Interviewer: The target is a bacterial DPH-type MB domain-containing protein: MNIVYDSDLSDELKPSVEEVIKESITEPCSCGCDEIYVSIQDGNKIDVKCYDCGTSYFELEVEIEEEEIAT

The starting antibody Fv, numbered sequentially along each chain, is: VH: EVQLVESGGGLVQPGGSLRLSCAASGYTFSKHYMNWVRQAPGKGLEWVGMINPKDGSTRYNQKFKDRFTISVDKSKNTLYLQMNSLRAEDTAVYYCARRVPSDLPGAFAYWGQGTLVTVSS VL: DIQMTQSPSSLSASVGDRVTITCRASKTVYIFLAWYQQKPGKAPKLLIYSASKLESGVPSRFSGSGSGTDFTLTISSLQPEDFATYYCQQYVSYPRTFGQGTKVEIK

Computed backbone of the complex, before any changes:
């Protein structure tokens, strides 16, 4: 399964979004596509959908945090 | 060693006001959303609201809008809950909580011990 | 608001029993479901997040399953320290909402 991120999604969020997608989406879209497109709207609404047909798997309103860097 | 410690609970009459505090340590306070959750005696858990300490933005359970205000003092690493126009049904233990890091949107992994508010005439 | 309904409201069980608690959401919460354990006078303790992920330090006898609207917490072999009240919680929608709780008592 391949994940394509919109350019507006921060790199800090990608590992967390990928993990959620792996847990939530275990089969290809009914259209046969196994590529997932992830976008963000209004700075905090993540949309996860089929890359080809645009069918939404889910939408999330998230609490955007800067991850703490270990020192 | 994230630590959350609530204080400021006590007995208050209906119509009164009370401010609860949650002292936070062991992490970078400004980088993590903070939540208030309450539990009436012998009852279940109820989410009150949350705040992003970075910019002060808040979200409330609509049940409490206009009576409760969540704020922070970043210089003291402290979360506050200002409660006004208190009613008997506001009697509860009030917890502050912080979510699991990197879990989107995030379950609550860190809780304080709670502080009891009793609203009684 | 998304209603979370637990079954049963209470149960009695013996040490060593397999215990199953269910949680139903009024609307899909996908996998964004947590389970908490609470003992009298204590704060809730997170057991399971993302429907099935075990929180650090939680014994492996606890497991979670389900997605969408129907979720299950299982304790494979009940221990004396597991007598408590258990809550499910959705964390996909605002307000965050909890189930009414399931009290697990000694038989």
């Amino acid at each position: 399964m391949n994940i394509v991120y919109d350019s507006d999604l921060s790199d800090e969020l990608k590992p967390s979004v990928e993990e959620v997608i792996k847990e939530s989406i275990t089969e290809p879209c009914s259209c046969g596509c196994d590529e997932i497109y992830v976008s963000i709207q209004d700075g905090n609404k993540i949309d996860v959908k089929c890359y080809d047909c645009g069918t939404s798997y889910f939408e999330l309103e998230v609490e955007i945090e800067e991850e703490e860097i270990a020192t | 060693e994230v630590q959350l410690v609530e204080s400021g609970g006590g007995l208050v009459q209906p119509g009164g006001s009370l401010r609860l505090s949650c002292a936070a340590s062991g992490y970078t306070f400004s980088k993590h959303y903070m939540n208030w959750v309450r539990q009436a005696p012998g009852k279940g858990l109820e989410w009150v609201g949350m705040i992003n300490p970075k910019d002060g933005s808040t979200r409330y359970n609509q049940k409490f809008k206009d009576r409760f205000t969540i704020s922070v003092d970043k210089s003291k690493n402290t979360l506050y809950l200002q409660m006004n126009s208190l009613r008997a049904e506001d009697t509860a233990v009030y917890y502050c909580a912080r979510r699991v890091p990197s879990d989107l949107p995030g379950a609550f992994a860190y809780w304080g011990q709670g502080t009891l508010v009793t609203v009684s005439s | 608001d998304i209603q979370m309904t637990q079954s049963p409201s209470s149960l009695s069980a013996s040490v060593g029993d397999r215990v199953t608690i269910t949680c139903r959401a009024s609307k899909t919460v996908y996998i964004f479901l947590a389970w908490y354990q609470q003992k009298p006078g204590k704060a809730p303790k997170l057991l399971i997040y993302s429907a099935s992920k075990l929180e650090s330090g939680v014994p492996s006898r606890f497991s979670g399953s389900g997605s969408g609207t129907d979720f299950t917490l299982t304790i494979s072999s009940l221990q004396p320290e597991d007598f408590a009240t258990y809550y499910c919680q959705q964390y996909v929608s605002y307000p965050r909402t909890f189930g009414q709780g399931t009290k697990v008592e000694i038989k």

What is the site like?

Designer: It combines a helical face, including target L13 and V20, with a strand bearing F58 and L60 and an acidic stretch from E61 to E68. Every structure and binding outcome here is computed, not measured.

Interviewer: Could heavy-chain R99->H boost affinity?

Designer: No, predicted binding falls sharply. In CDR-H3, R99 forms salt bridges with target E63 and E65. Histidine, shorter and mostly neutral, probably cannot replace them, though the variant has no reliable pose.

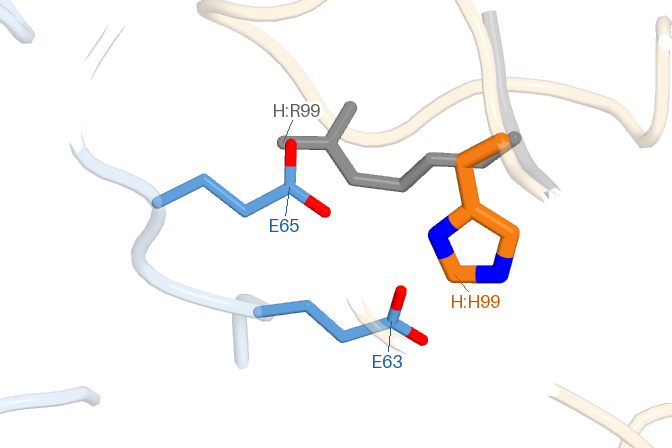
Heavy-chain R99->H by target E63 and E65, with the old side chain gray, the new orange and target residues blue. Here and below, any dashes link polar atoms that lie close in one sampled model; some don't hold up in repeat predictions, and the text doesn't count them.

Interviewer: Does light-chain Y94->P bind more tightly than the parent?

Designer: No, less tightly, by prediction, and its placement is uncertain. Y94 in CDR-L3 lies against target E61 and hydrogen-bonds to E63. Proline lacks that hydroxyl and may distort the loop.

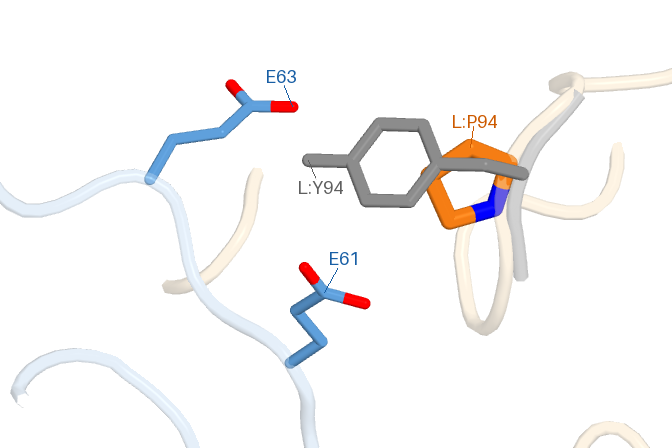
Light-chain Y94->P by target E61 and E63.

Interviewer: Would heavy-chain Y33->D with R99->H lose grip?

Designer: Yes, the predicted grip loosens. Y33 in CDR-H1 rests on target E63 and E65, where aspartate could be repelled. With no dependable pose, it is unclear why the pair suffers less than R99->H alone.

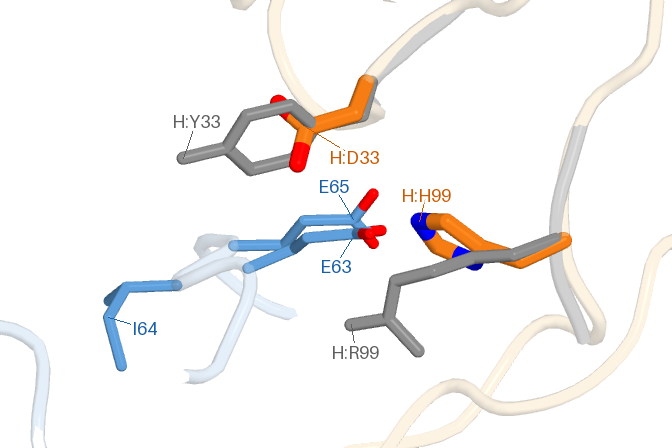
Heavy-chain Y33->D and R99->H by target E63, I64 and E65.

Interviewer: Is binding worse or better with heavy-chain Y33->N alone?

Designer: Much worse, the prediction says. No clear pose emerges, but asparagine adds no charge, so losing the ring's broad packing surface is a plausible cause.

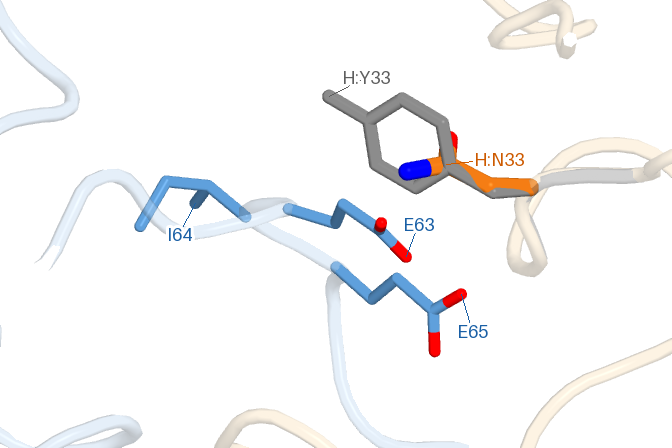
Heavy-chain Y33->N by target E63, I64 and E65.

Interviewer: Could heavy-chain R99->G with light-chain S52->A, K53->I and Y94->F boost binding?

Designer: No, predicted binding drops steeply. S52 has no steady contact, but the others give up R99's salt bridges, K53's bridge to target E19 and Y94's hydroxyl. The pose is unresolved, and the blame cannot be divided.

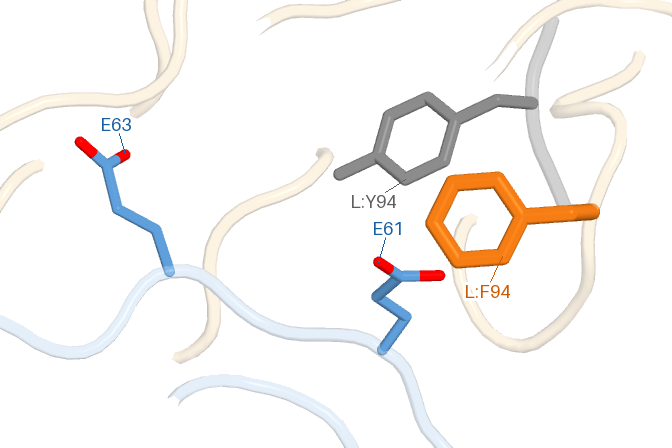
Light-chain Y94->F by target E61 and E63.

Interviewer: Do heavy-chain Y33->L and L104->F with light-chain Y30->H and V92->I bind more tightly?

Designer: No, less tightly in the model, with no trustworthy pose. Besides Y33, this disturbs L104 against target L13, S16 and V62, Y30 against F58, and V92, which grazes L60. Any could be responsible.

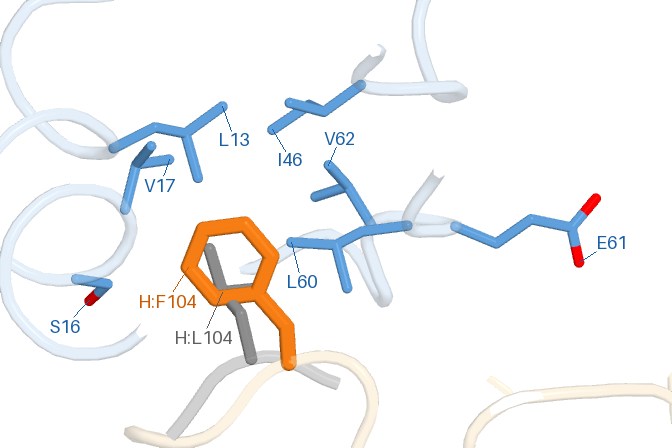
Heavy-chain L104->F by target L13, S16 and V62.

Interviewer: Would heavy-chain D103->Y with light-chain Y30->L lose grip?

Designer: No, the predicted grip tightens, and this becomes the parent. D103 has no steady partner, whereas Y103 packs against target E12, L13 and I64 and makes a backbone hydrogen bond with E63. L30 keeps target F58 and adds V20. Shedding an acid and covering hydrophobic surface could both help.

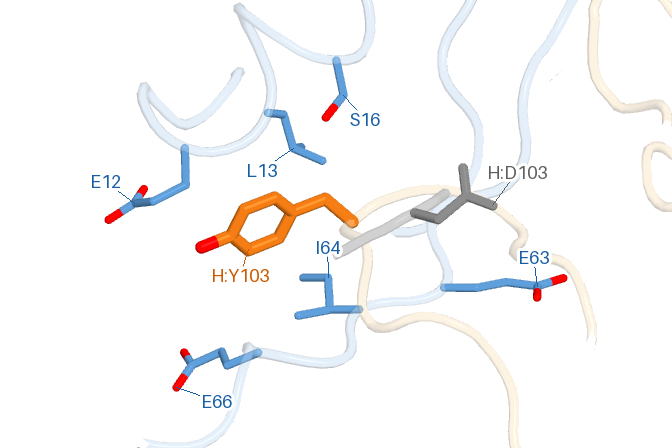
Heavy-chain D103->Y by target E12, L13, E63 and I64.

Interviewer: Is binding worse or better with heavy-chain P53->V?

Designer: Better, by prediction, so it is kept. Neither residue at this CDR-H2 position steadily touches the target. Heavy-chain R98 gains a salt bridge to target E65, suggesting an indirect effect through loop shape.

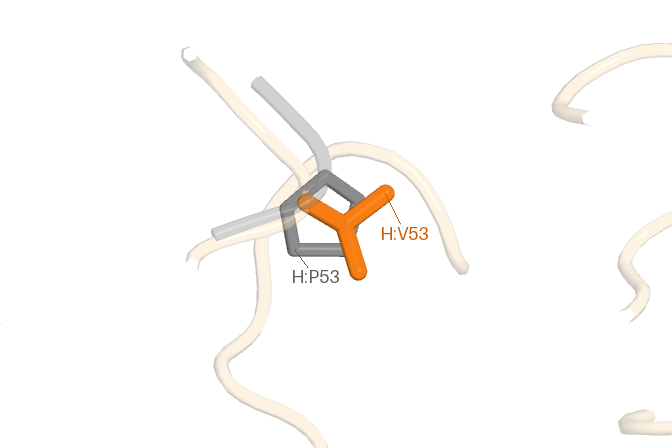
Heavy-chain P53->V, with no target residue near enough to draw.

Interviewer: Could heavy-chain D55->N with light-chain R96->K boost affinity?

Designer: No, predicted binding stays level, and the parent stands. Position 55 has no steady contact either way, and lysine preserves arginine's salt bridge to target E63.

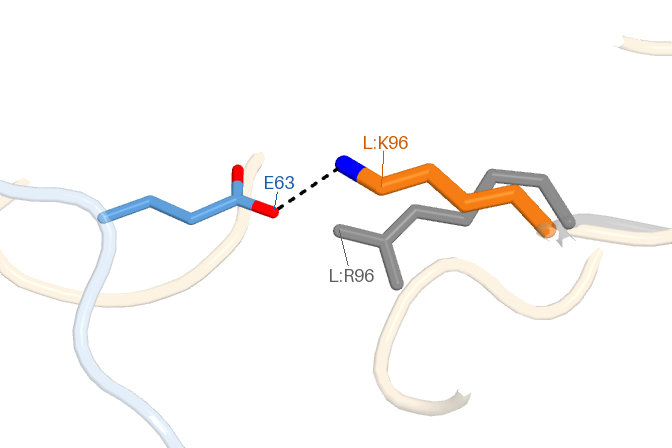
Light-chain R96->K by target E63.

Interviewer: Does heavy-chain Y103->S bind more tightly than the parent?

Designer: No, less tightly, as modelled. Serine keeps target L13 and the backbone bond to E63 but loses E12 and I64. That suggests the ring itself contributes, beyond the removal of aspartate.

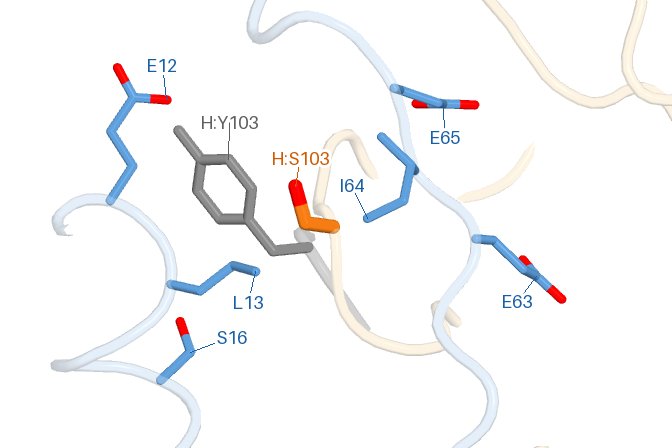
Heavy-chain Y103->S by target E12, L13, E63 and I64.

Interviewer: Would heavy-chain Y27->F and S102->D with light-chain L30->I and Y94->W lose grip?

Designer: Yes, the computed grip loosens. F27 loses target E68, I30 loses V20, and W94 gives up the hydrogen bond to E63. D102 keeps its backbone bond to target E65 but adds an acid beside it. No single cause is isolated.

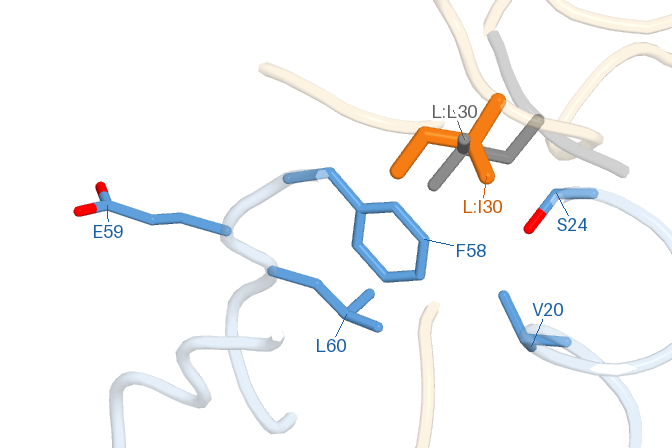
Light-chain L30->I by target V20, F58 and L60.

Interviewer: Is binding worse or better with heavy-chain H32->Y?

Designer: Worse, the model says. Histidine packs against and hydrogen-bonds to target E65 and E68, while tyrosine only brushes I64. Neighbouring heavy-chain Y27 and T28 also lose target E68, so the larger ring may fit poorly.

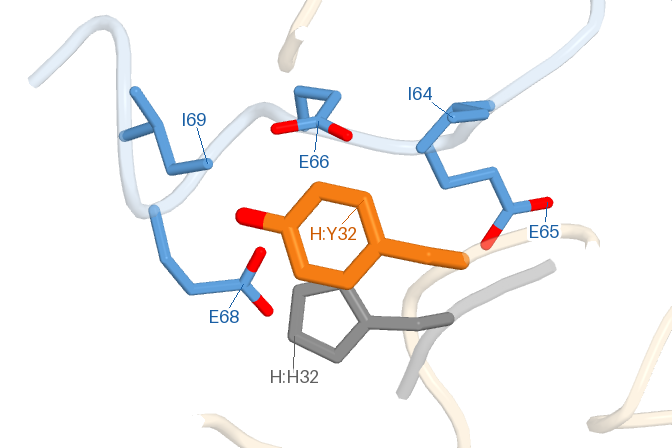
Heavy-chain H32->Y by target I64, E65 and E68.

Interviewer: Could heavy-chain S102->F boost binding?

Designer: No, it is predicted to reduce it. The backbone hydrogen bond to target E65 disappears, as does heavy-chain R98's bridge to that residue. Phenylalanine makes only glancing contact, and its bulk may displace the loop.

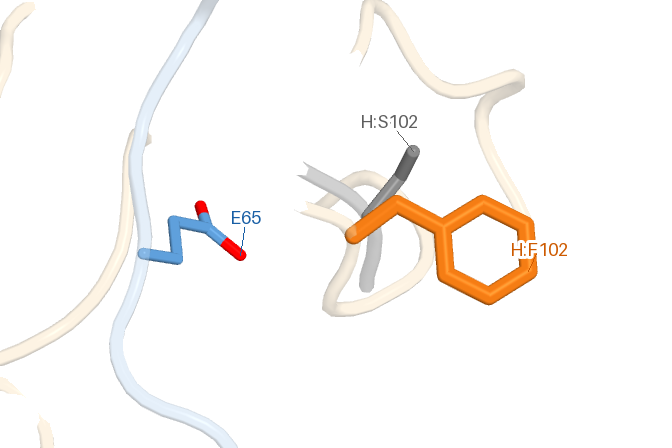
Heavy-chain S102->F by target E65.

Interviewer: Do heavy-chain H32->V, G56->D and P105->L with light-chain R96->K bind more tightly?

Designer: Yes, more tightly by prediction, and all four enter the parent. L105 adds target V62 to proline's contact with E63. Compact V32 still packs against target E65, though it loses E68 and histidine's hydrogen bonds. D56 has no steady contact, and K96 keeps the bridge to target E63. Extra hydrophobic packing may help, but the credit is shared.

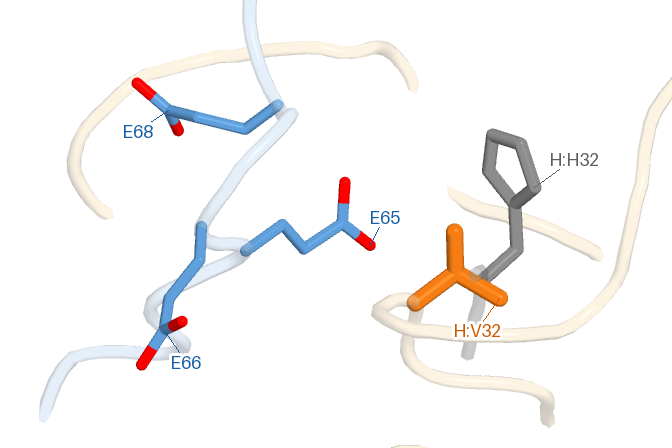
Heavy-chain H32->V by target E65, E66 and E68.

Interviewer: Would heavy-chain S102->T with L104->G lose grip?

Designer: Yes, the predicted grip loosens greatly, and the pose shifts. Position 102 gives up only a faint touch on target E68. Glycine loses leucine's packing against target S16, V17 and V62 and its backbone bond to E63, making it the likelier cause.

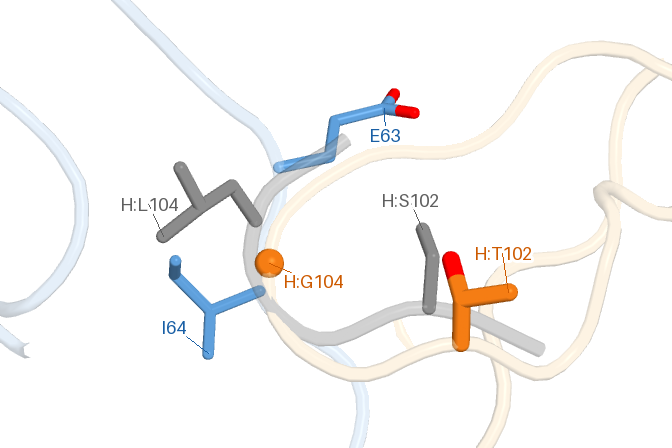
Heavy-chain L104->G and S102->T by target E63 and I64.

Interviewer: Is binding worse or better with heavy-chain Y103->S plus light-chain F32->P?

Designer: Far worse, as computed. In this parent Y103 covers target E12, L13, E68 and I69, while serine merely skims S16 and E63. Proline loses F32's packing against target V20 and L60. Removing both rings probably strips two anchors.

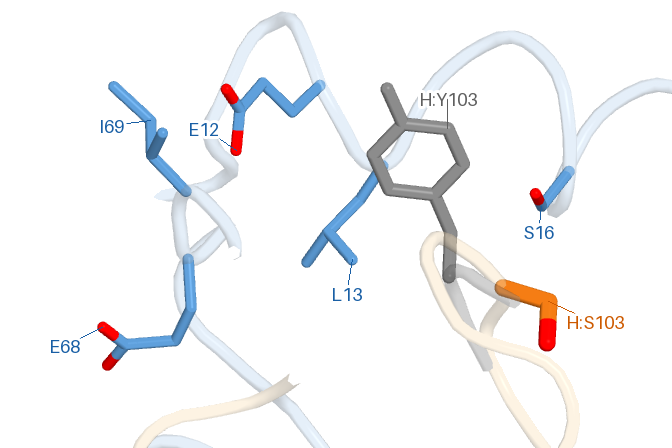
Heavy-chain Y103->S by target E12, L13, E68 and I69.

Interviewer: Could light-chain Y94->W alone boost affinity?

Designer: No, predicted binding stays level, so tyrosine remains. Here tryptophan both packs against target E61 and hydrogen-bonds to E63, apparently doing the same job.

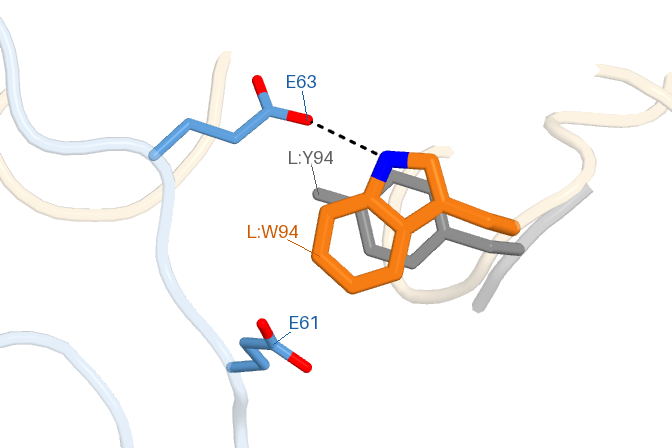
Light-chain Y94->W by target E61 and E63.

Interviewer: Does heavy-chain Y33->R with light-chain K53->R bind more tightly?

Designer: No, much less tightly in the prediction. R53 keeps the bridge to target E19. R33 gains hydrogen bonds to the backbone of target E63 and I64 but loses packing against I64 and E65, and heavy-chain K54 loses its bridge to E66. Even among acids, added charge seems a poor substitute for this ring.

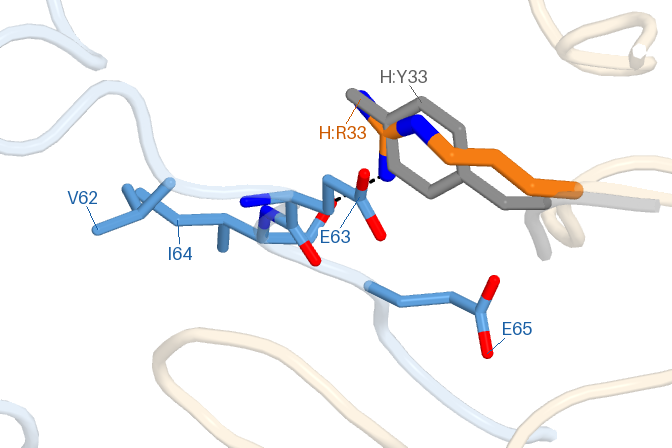
Heavy-chain Y33->R by target E63, I64 and E65.

Interviewer: Which design comes out best?

Designer: The one with heavy-chain H32->V, P53->V, G56->D, D103->Y and P105->L and light-chain Y30->L and R96->K. It is predicted to bind far better than the start, with a confidently modelled interface: VH: EVQLVESGGGLVQPGGSLRLSCAASGYTFSKVYMNWVRQAPGKGLEWVGMINVKDDSTRYNQKFKDRFTISVDKSKNTLYLQMNSLRAEDTAVYYCARRVPSYLLGAFAYWGQGTLVTVSS VL: DIQMTQSPSSLSASVGDRVTITCRASKTVLIFLAWYQQKPGKAPKLLIYSASKLESGVPSRFSGSGSGTDFTLTISSLQPEDFATYYCQQYVSYPKTFGQGTKVEIK

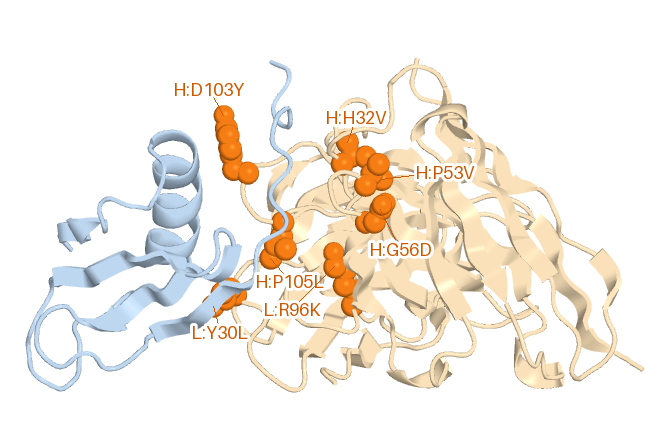
The final complex, target pale blue and binder pale orange, with changed side chains as orange spheres.

Interviewer: What does this target want from a binder?

Designer: The predictions favor positive charges placed against its glutamates, above all heavy-chain R99 at target E63. Heavy-chain R59, R98 and K54 meet target E61, E65 and E66, while lysine or arginine at light-chain 53 and 96 meets target E19 and E63.

They also favor broad packing: tyrosine at heavy-chain 33 and 103, leucine at heavy-chain 104 and 105 around target V62, and light-chain L30 and F32 over target V20 and L60. Light-chain 94 suits an aromatic hydrogen-bond donor, and valine helps indirectly at heavy-chain 53.

They disfavor shrinking those anchors, bulky rings at heavy-chain 32 or 102, proline at light-chain 94, and trading the heavy-chain Y33 ring for a charge.